Engineer: The target is an SH3 domain-containing protein from Ktedonobacterales, and the site is mostly loops with a short stretch of strand.

Target sequence: MNRPQADPRRTCHVTKDYQASSPDPISVEAYESFAVSEKRSAWEDNPAWIWVWCTDQRGKSGWMPKNIIHMDADTKVGMTSSAYNAIELTVTVGQKLTIEHEESGWYWCYDQLGNHGWVPISHVLILS

Starting nanobody: QWQLVESGGGLVQAGGSLRLSCTASGFTISSPNMGWYRQTAGNEREWVAWIFNSRFKIYADSVKGRFTISRDNAKNTVYLQMNSLKPEDTAVYYCAALRVPRSEVGLEKYWGQGTPVTVSS

Co-folded model of the target and the binder:
Amino acid sequence: MNRPQADPRRTCHVTKDYQASSPDPISVEAYESFAVSEKRSAWEDNPAWIWVWCTDQRGKSGWMPKNIIHMDADTKVGMTSSAYNAIELTVTVGQKLTIEHEESGWYWCYDQLGNHGWVPISHVLILS
Amino acid sequence: QWQLVESGGGLVQAGGSLRLSCTASGFTISSPNMGWYRQTAGNEREWVAWIFNSRFKIYADSVKGRFTISRDNAKNTVYLQMNSLKPEDTAVYYCAALRVPRSEVGLEKYWGQGTPVTVSS
């Protein structure tokens, strides 16, 4: 019986404390529509790391990477091809995290308790 | 395949009201991403209203305060209540649904056949 080969995840340790900014931000399923505002932010002034302020159907808001948004210019309705949650991790120096993927200057990580969230790349160091 | 069927259009005097309906079929989700556009002769279709849920709806400036969008999830139907109608509201009204295309570039719009509305002065 053949098993799929697991994709190895990179690990990192926290080098600077980070406090999560919102306990219940925007959270959307794949193809769930949301409102896209005019509000933009370039993370660390990097023009490739553009984040867009969006609001989901629950009325909860948060930053979403421009790179994952399919937007209708007329209505400012947006969708993503995969689920997205804007939740961030609160982390302290020395904490170990597992990285699942990277987007626009942030890592989507999980901690040793299984909590998931975004952490700035600048606040961690890859352990390999 | 997705199908959208509009109804409720007709002739009405200025100041009057109409209610449009759009029923969706062929969707596997319970809350399709739907809204309304309209088109006058010789012009591009223009956005009118979009509904996310009962508490979250958006409107074009030209119709705010006069039009109300709503949805009945059990019937897979979206409505547009049009009040205080003006001659400039005369158009063919289209129900639209949005989806991510296979190319994953932008959004793809699905259209109904349209329902004509004429507002006489």
């Amino acid at each position: 019986m053949n098993r799929p080969q697991a994709d190895p995840r990179r690990t990192c340790h926290v080098t600077k404390d980070y406090q999560a900014s919102s306990p219940d931000p925007i959270s959307v399923e794949a193809y769930e529509s949301f409102a896209v505002s005019e509000k933009r932010s370039a993370w660390e002034d990097n023009p490739a790391w553009i984040w867009v302020w969006c609001t989901d159907q629950r009325g909860k808001s948060g930053w979403m990477p421009k790179n994952i948004i399919h937007m209708d210019a007329d209505t400012k309705v947006g969708m993503t091809s995969s689920a997205y949650n804007a939740i961030e991790l609160t982390v302290t120096v020395g904490q170990k995290l597992t990285i699942e993927h990277e987007e626009s200057g942030w890592y989507w990580c999980y901690d040793q308790l299984g909590n998931h969230g975004w952490v700035p790349i600048s606040h961690v160091l890859i352990l390999s | 395949q997705w199908q959208l069927v509009e109804s409720g259009g007709g002739l009405v005097q200025a100041g009057g009201s109409l209610r449009l309906s759009c029923t969706a079929s062929g969707f596997t989700i319970s809350s399709p991403n739907m809204g309304w556009y309209r088109q006058t002769a010789g012009n591009e279709r223009e956005w009118v209203a979009w509904i996310f849920n009962s508490r979250f709806k958006i409107y074009a400036d030209s119709v705010k305060g006069r039009f109300t969008i709503s949805r009945d999830n059990a019937k897979n139907t979206v409505y547009l209540q049009m009040n205080s109608l003006k001659p400039e509201d005369t158009a063919v009204y289209y129900c639209a649904a949005l989806r991510v295309p296979r190319s994953e570039v932008g959004l793809e719009k699905y259209w109904g056949q349209g329902t004509p509305v004429t507002v006489s002065s």

Analyst: All structures and outcomes here are computed rather than measured, with each effect drawn from comparing predicted interfaces. Numbering runs sequentially along each chain. Every candidate edits the baseline, meaning the best binder so far.

Engineer: Sort glutamate in place of Asn53, with asparagine in place of Phe56, by predicted binding: stronger, weaker or unchanged.

Analyst: Much weaker, with no reliable pose. In the baseline, Asn53 hydrogen-bonds to the target's Gln57 backbone, and Phe56 covers target Ala35, Thr55 and Asp56. Either edit could be responsible.

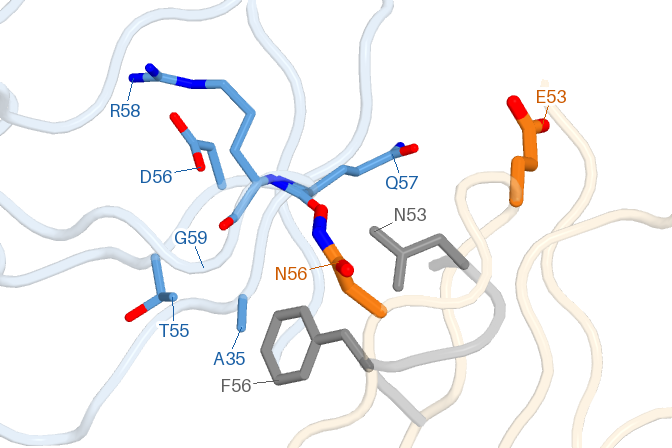
Asn56 and Glu53 (orange) replace the old side chains (gray) near target Ala35, Thr55 and Gln57 (blue). In every panel, a dashed line is a polar contact in that particular model; some don't hold up in repeat predictions, and the text doesn't count them.

Engineer: What's the likely effect of threonine in place of Phe52, isoleucine in place of Leu98 and histidine in place of Lys109?

Analyst: Likely a large loss in binding, with no dependable pose. Phe52 spans target Ser33, Phe34, Ala35, Gln57 and Val77, Leu98 meets Val77, and Lys109 pairs with target Asp72. Both packing and charge pairing may suffer.

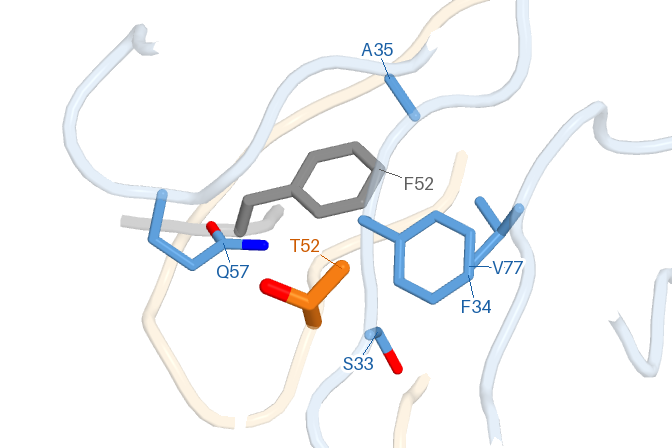
Threonine replaces Phe52 near target Phe34, Ala35 and Val77.

Engineer: Is predicted binding worse or better with isoleucine in place of Val100?

Analyst: Neither; about unchanged. Isoleucine keeps valine's contacts with target Tyr31, His70 and Met79 and adds Thr80 and Ser81, without evident benefit. Valine stays.

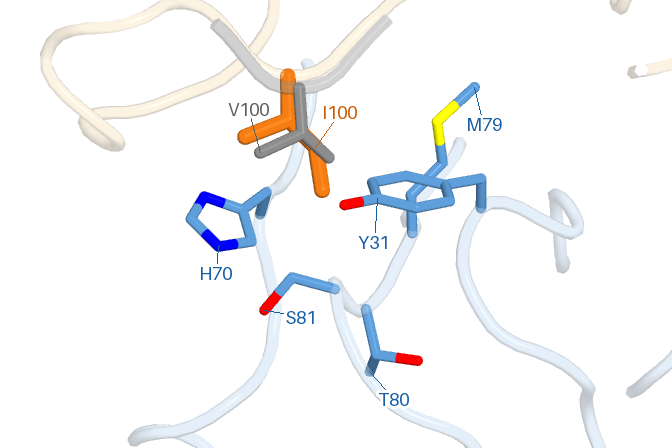
Isoleucine replaces Val100 near target Tyr31, His70 and Met79.

Engineer: Is threonine in place of Phe52, with glutamate in place of Gly106, tolerated without loss of affinity?

Analyst: No, predicted affinity falls sharply, and the pose is uncertain. Threonine may be too small to replace the ring's packing, but glutamate also adds bulk and charge where glycine only grazes target His70.

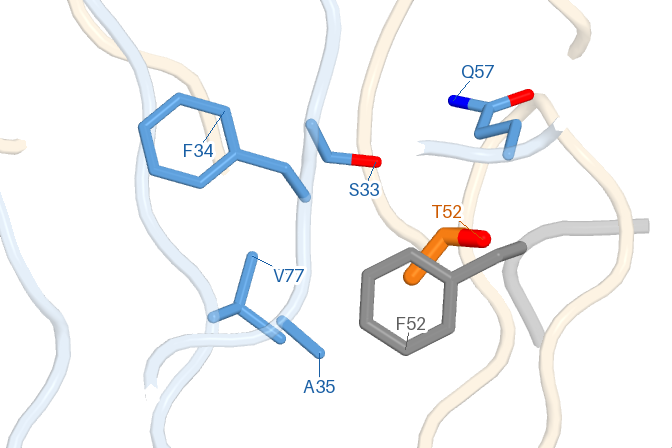
Threonine replaces Phe52, overlaid on the baseline pose near target Phe34 and Val77.

Engineer: Is binding gained or reduced with glutamate in place of Trp50 and tyrosine in place of Phe52?

Analyst: Greatly reduced in the prediction, with no convincing pose. Both original rings rest on target Val77, so charge or a hydroxyl may be costly beside that nonpolar side chain.

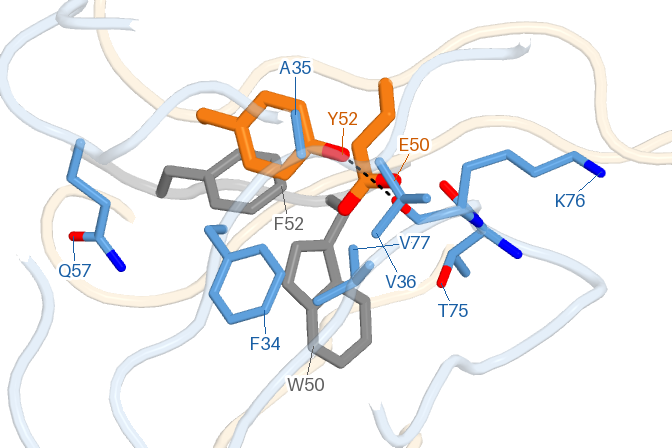
Glu50 and Tyr52 replace tryptophan and phenylalanine near target Ala35 and Val77.

Engineer: Determine whether the candidate with leucine in place of Phe56 and tyrosine in place of Leu107 retains, exceeds or falls short of the baseline's predicted binding.

Analyst: It exceeds it, and both edits carry forward. Leu56 keeps only target Thr55. Leu107 lay against target His70, Met71, Asp72 and Met79; tyrosine meets Asp72 and Val77 and hydrogen-bonds to the Val77 and Gly78 backbone, which leucine's side chain cannot do. Binder Tyr37, Trp50 and Ser54 also gain hydrogen bonds, while Val100 and Glu104 lose contacts. Neither edit can take sole credit.

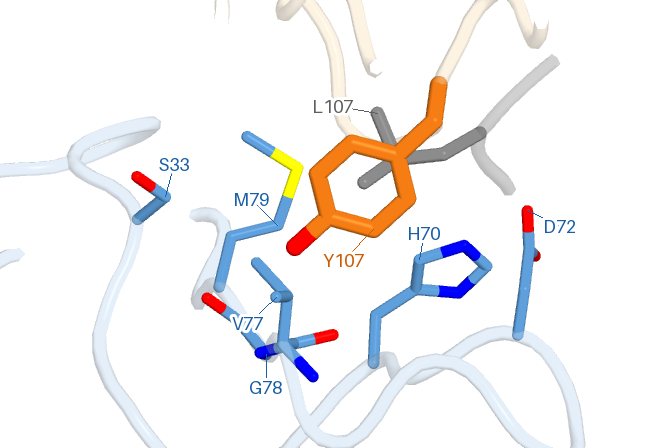
Tyrosine replaces Leu107 near target Val77 and Gly78, with the old binder overlaid on the new pose.

Engineer: Sort leucine in place of Phe52, glycine in place of Asn53 and serine in place of Gly106: stronger binder, weaker binder or no change.

Analyst: A stronger predicted binder, and the new baseline. Leu52 keeps target Phe34, Ala35 and Val77, suggesting that nonpolar packing needs no ring here. Binder positions 53 and 54 lose hydrogen bonds to target Gln57, while Tyr107 gains one to target Ser33. Position 106 remains peripheral.

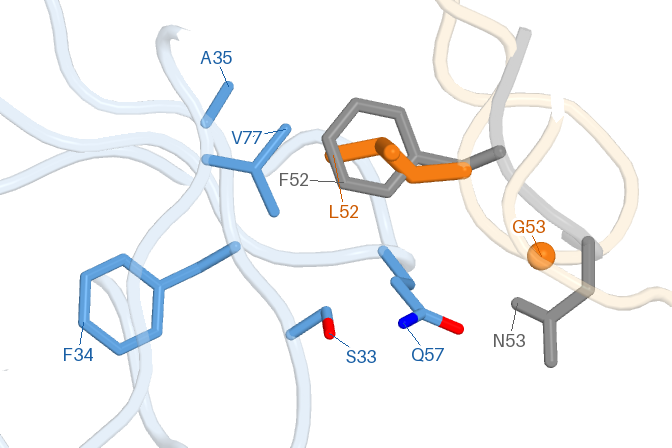
Leu52 and Gly53 replace phenylalanine and asparagine near target Phe34, Ala35 and Gln57.

Engineer: What's the likely effect of isoleucine in place of Val100, proline in place of Val105 and asparagine in place of Lys109?

Analyst: Likely a large loss in binding. Ile100 extends its reach, but of valine's target partners Tyr31, His70, Met79 and Ser81, Pro105 keeps only His70. The salt bridge to target Asp72 disappears, the pose shifts, and binder Tyr107 loses its hydrogen bonds.

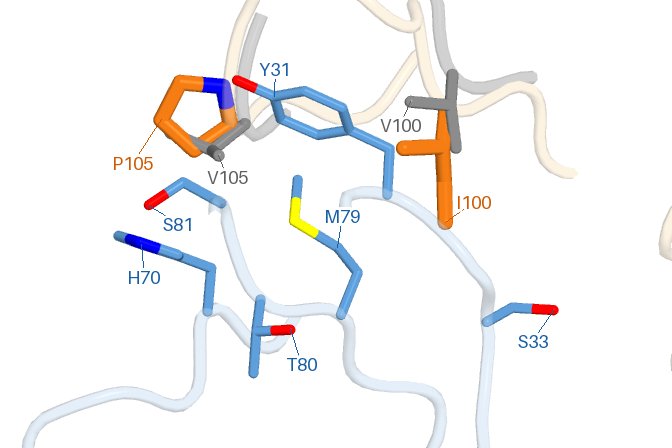
Pro105 and Ile100 replace valines near target Tyr31, His70 and Met79.

Engineer: Is predicted binding worse or better with tyrosine in place of Asn33, leucine in place of Trp50 and serine in place of Val105?

Analyst: Far worse, with no trustworthy pose. The edits endanger Asn33's hydrogen bond to target Ser33, Trp50's to the target's Thr75 backbone, and Val105's nonpolar packing.

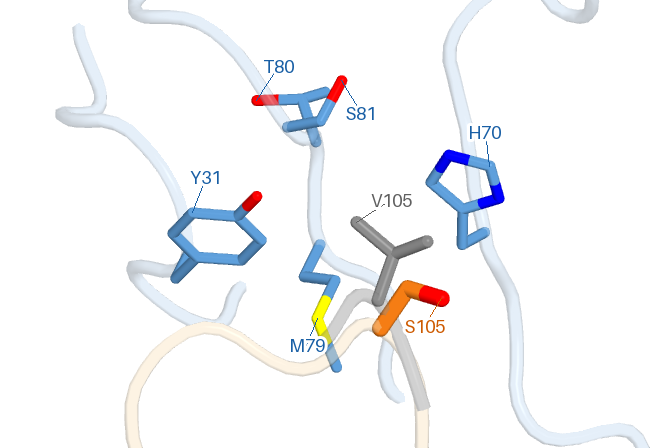
Serine replaces Val105 near target Tyr31, His70 and Met79.

Engineer: Is valine in place of Leu98 tolerated without loss of affinity?

Analyst: No, much predicted affinity is lost. Leucine reaches target Thr75 and Val77, whereas valine just brushes Thr75, and binder Val105 and Tyr107 shift their contacts. This lone edit suggests that length matters here as well as hydrophobicity.

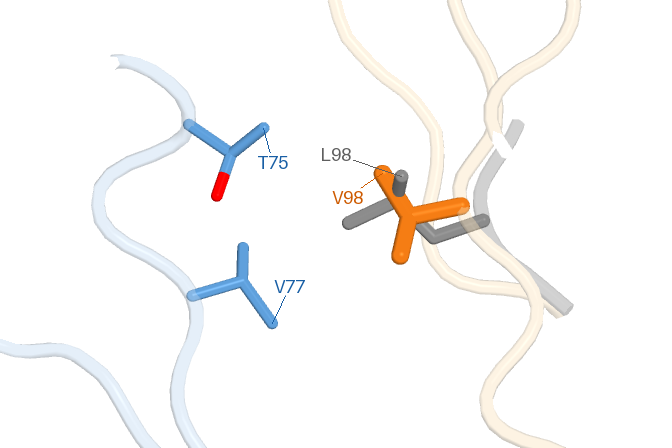
Valine replaces Leu98 near target Thr75 and Val77.

Engineer: Is predicted binding gained or reduced with tyrosine in place of Leu52, glycine in place of Ser106 and arginine in place of Tyr107?

Analyst: Heavily reduced, and no reliable pose emerges. Flexible, charged arginine may not reproduce Tyr107's fit along target Val77, Gly78 and Met79, and tyrosine may suit Leu52's nonpolar patch poorly.

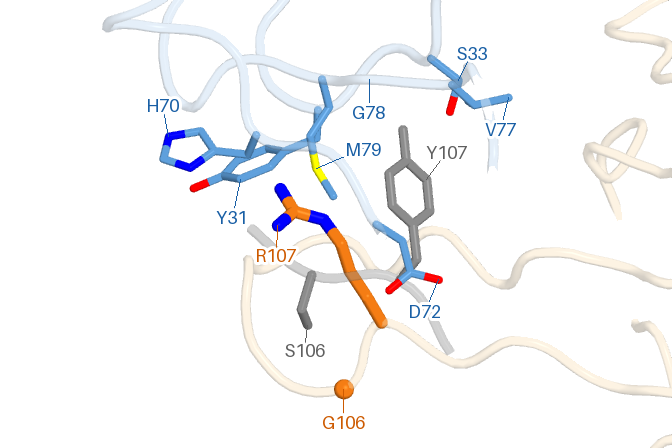
Arg107 and Gly106 replace tyrosine and serine, overlaid on the baseline pose near target Gly78 and Met79.

Engineer: With asparagine in place of Ile58, tryptophan in place of Leu98 and alanine in place of Lys109, does the candidate retain, exceed or fall short of the baseline's predicted binding?

Analyst: It falls far short. Trp98 keeps leucine's partners and adds a hydrogen bond to target Ser33, but Asn58 leaves target Ala35 and Ala109 cannot pair with target Asp72. Those losses may outweigh the addition.

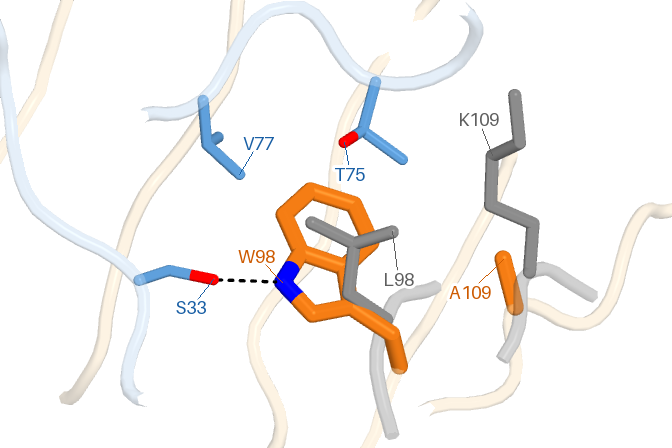
Trp98 and Ala109 replace leucine and lysine near target Ser33, Thr75 and Val77, with the old binder overlaid on the new pose.

Engineer: Sort phenylalanine in place of both Ile29 and Leu56, with arginine in place of Lys109: stronger, weaker or unchanged.

Analyst: Predicted binding is about unchanged, so the baseline stands. Position 29 has no steady contact either way. Phe56 adds target Asp56, and Arg109 pairs with target Asp74 as well as Asp72, but losses elsewhere, including Trp50's hydrogen bond, may offset that.

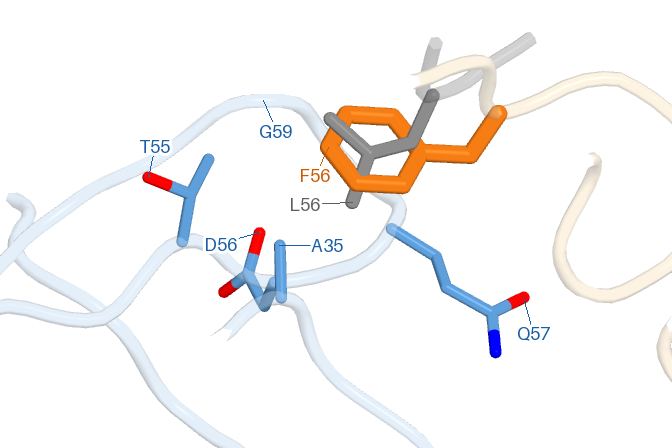
Phenylalanine replaces Leu56 near target Thr55, Asp56 and Gln57.

Engineer: What's the likely effect of isoleucine in place of Pro101?

Analyst: Likely a large gain in binding, and the edit joins the baseline. Neither residue steadily touches the target, so their own contacts don't explain it. Neighbouring Arg102 now lies against target Tyr31, perhaps because removing proline's backbone constraint lets the loop settle differently.

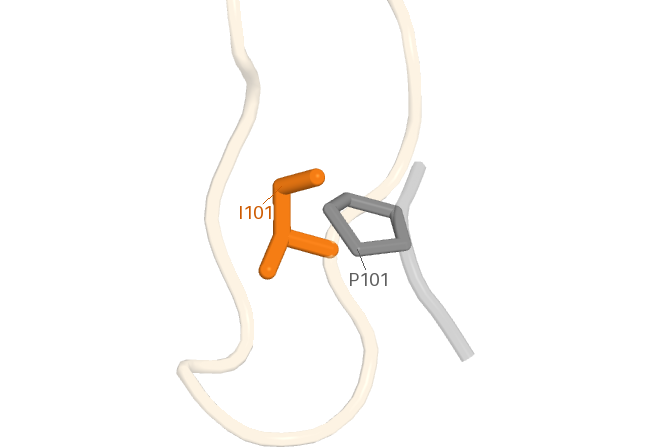
Isoleucine replaces Pro101, with no target residue close enough to show.

Engineer: Is predicted binding worse or better with serine in place of Arg55, glycine in place of Arg102 and valine in place of Tyr107?

Analyst: Far worse. Position 55 is marginal either way, but Gly102 hardly reaches target Tyr31. Val107 keeps only target Met79 and loses tyrosine's hydrogen bonds. Both losses plausibly contribute.

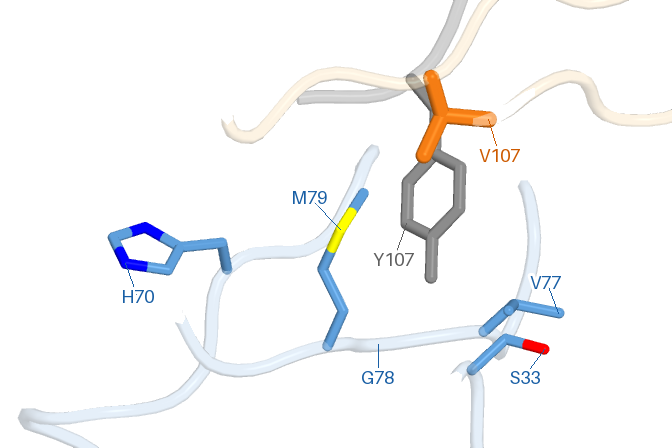
Valine replaces Tyr107 near target Ser33, Gly78 and Met79.

Engineer: On this baseline, is isoleucine in place of Val100 tolerated?

Analyst: Yes, with predicted affinity about unchanged. It keeps target Met79 and adds Tyr31, again without evident benefit, so valine stays.

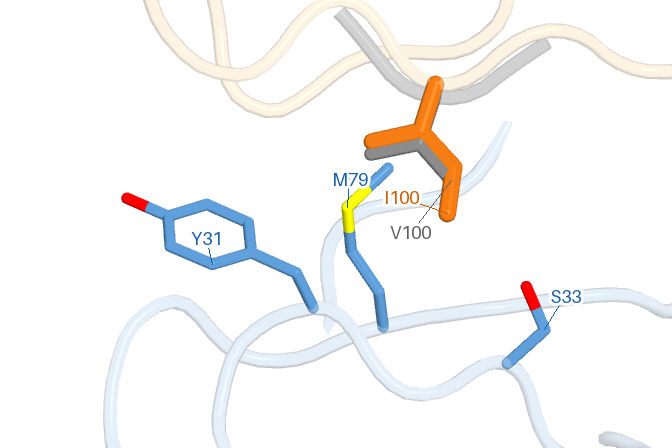
Isoleucine replaces Val100 near target Tyr31, Ser33 and Met79.

Engineer: Which candidate ranks best overall?

Analyst: The one carrying Leu52, Gly53, Leu56, Ile101, Ser106 and Tyr107. Its interface is confidently modelled, and its predicted binding is far better than the start's.

Its sequence: QWQLVESGGGLVQAGGSLRLSCTASGFTISSPNMGWYRQTAGNEREWVAWILGSRLKIYADSVKGRFTISRDNAKNTVYLQMNSLKPEDTAVYYCAALRVIRSEVSYEKYWGQGTPVTVSS

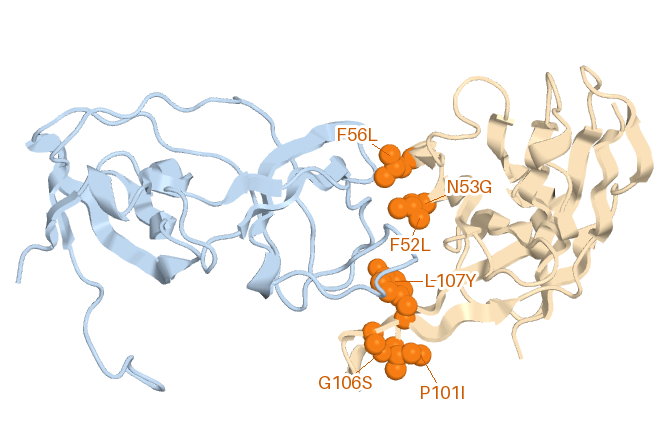
The whole complex shows the target in pale blue, the binder in pale orange and the changed side chains as orange spheres.

Engineer: What does this target want from a binder?

Analyst: The predictions favor nonpolar packing around target Val77 from binder Trp50, Leu52 and Leu98, with Val100 and Val105 against target Met79. They favor tyrosine at 107, which both packs and hydrogen-bonds, alongside hydrogen bonds from binder Asn33, Tyr37 and Trp50. A positive side chain at 109 appears to suit target Asp72 or Asp74, the latter being its partner in the best design. Isoleucine is preferred to proline at 101, with Arg102 against target Tyr31.

They disfavor shortening Leu98 to valine. Less certainly, since those edits come in groups, they argue against threonine or tyrosine at 52, replacing Trp50 or Val105, arginine or valine at 107, and removing the charge at 109.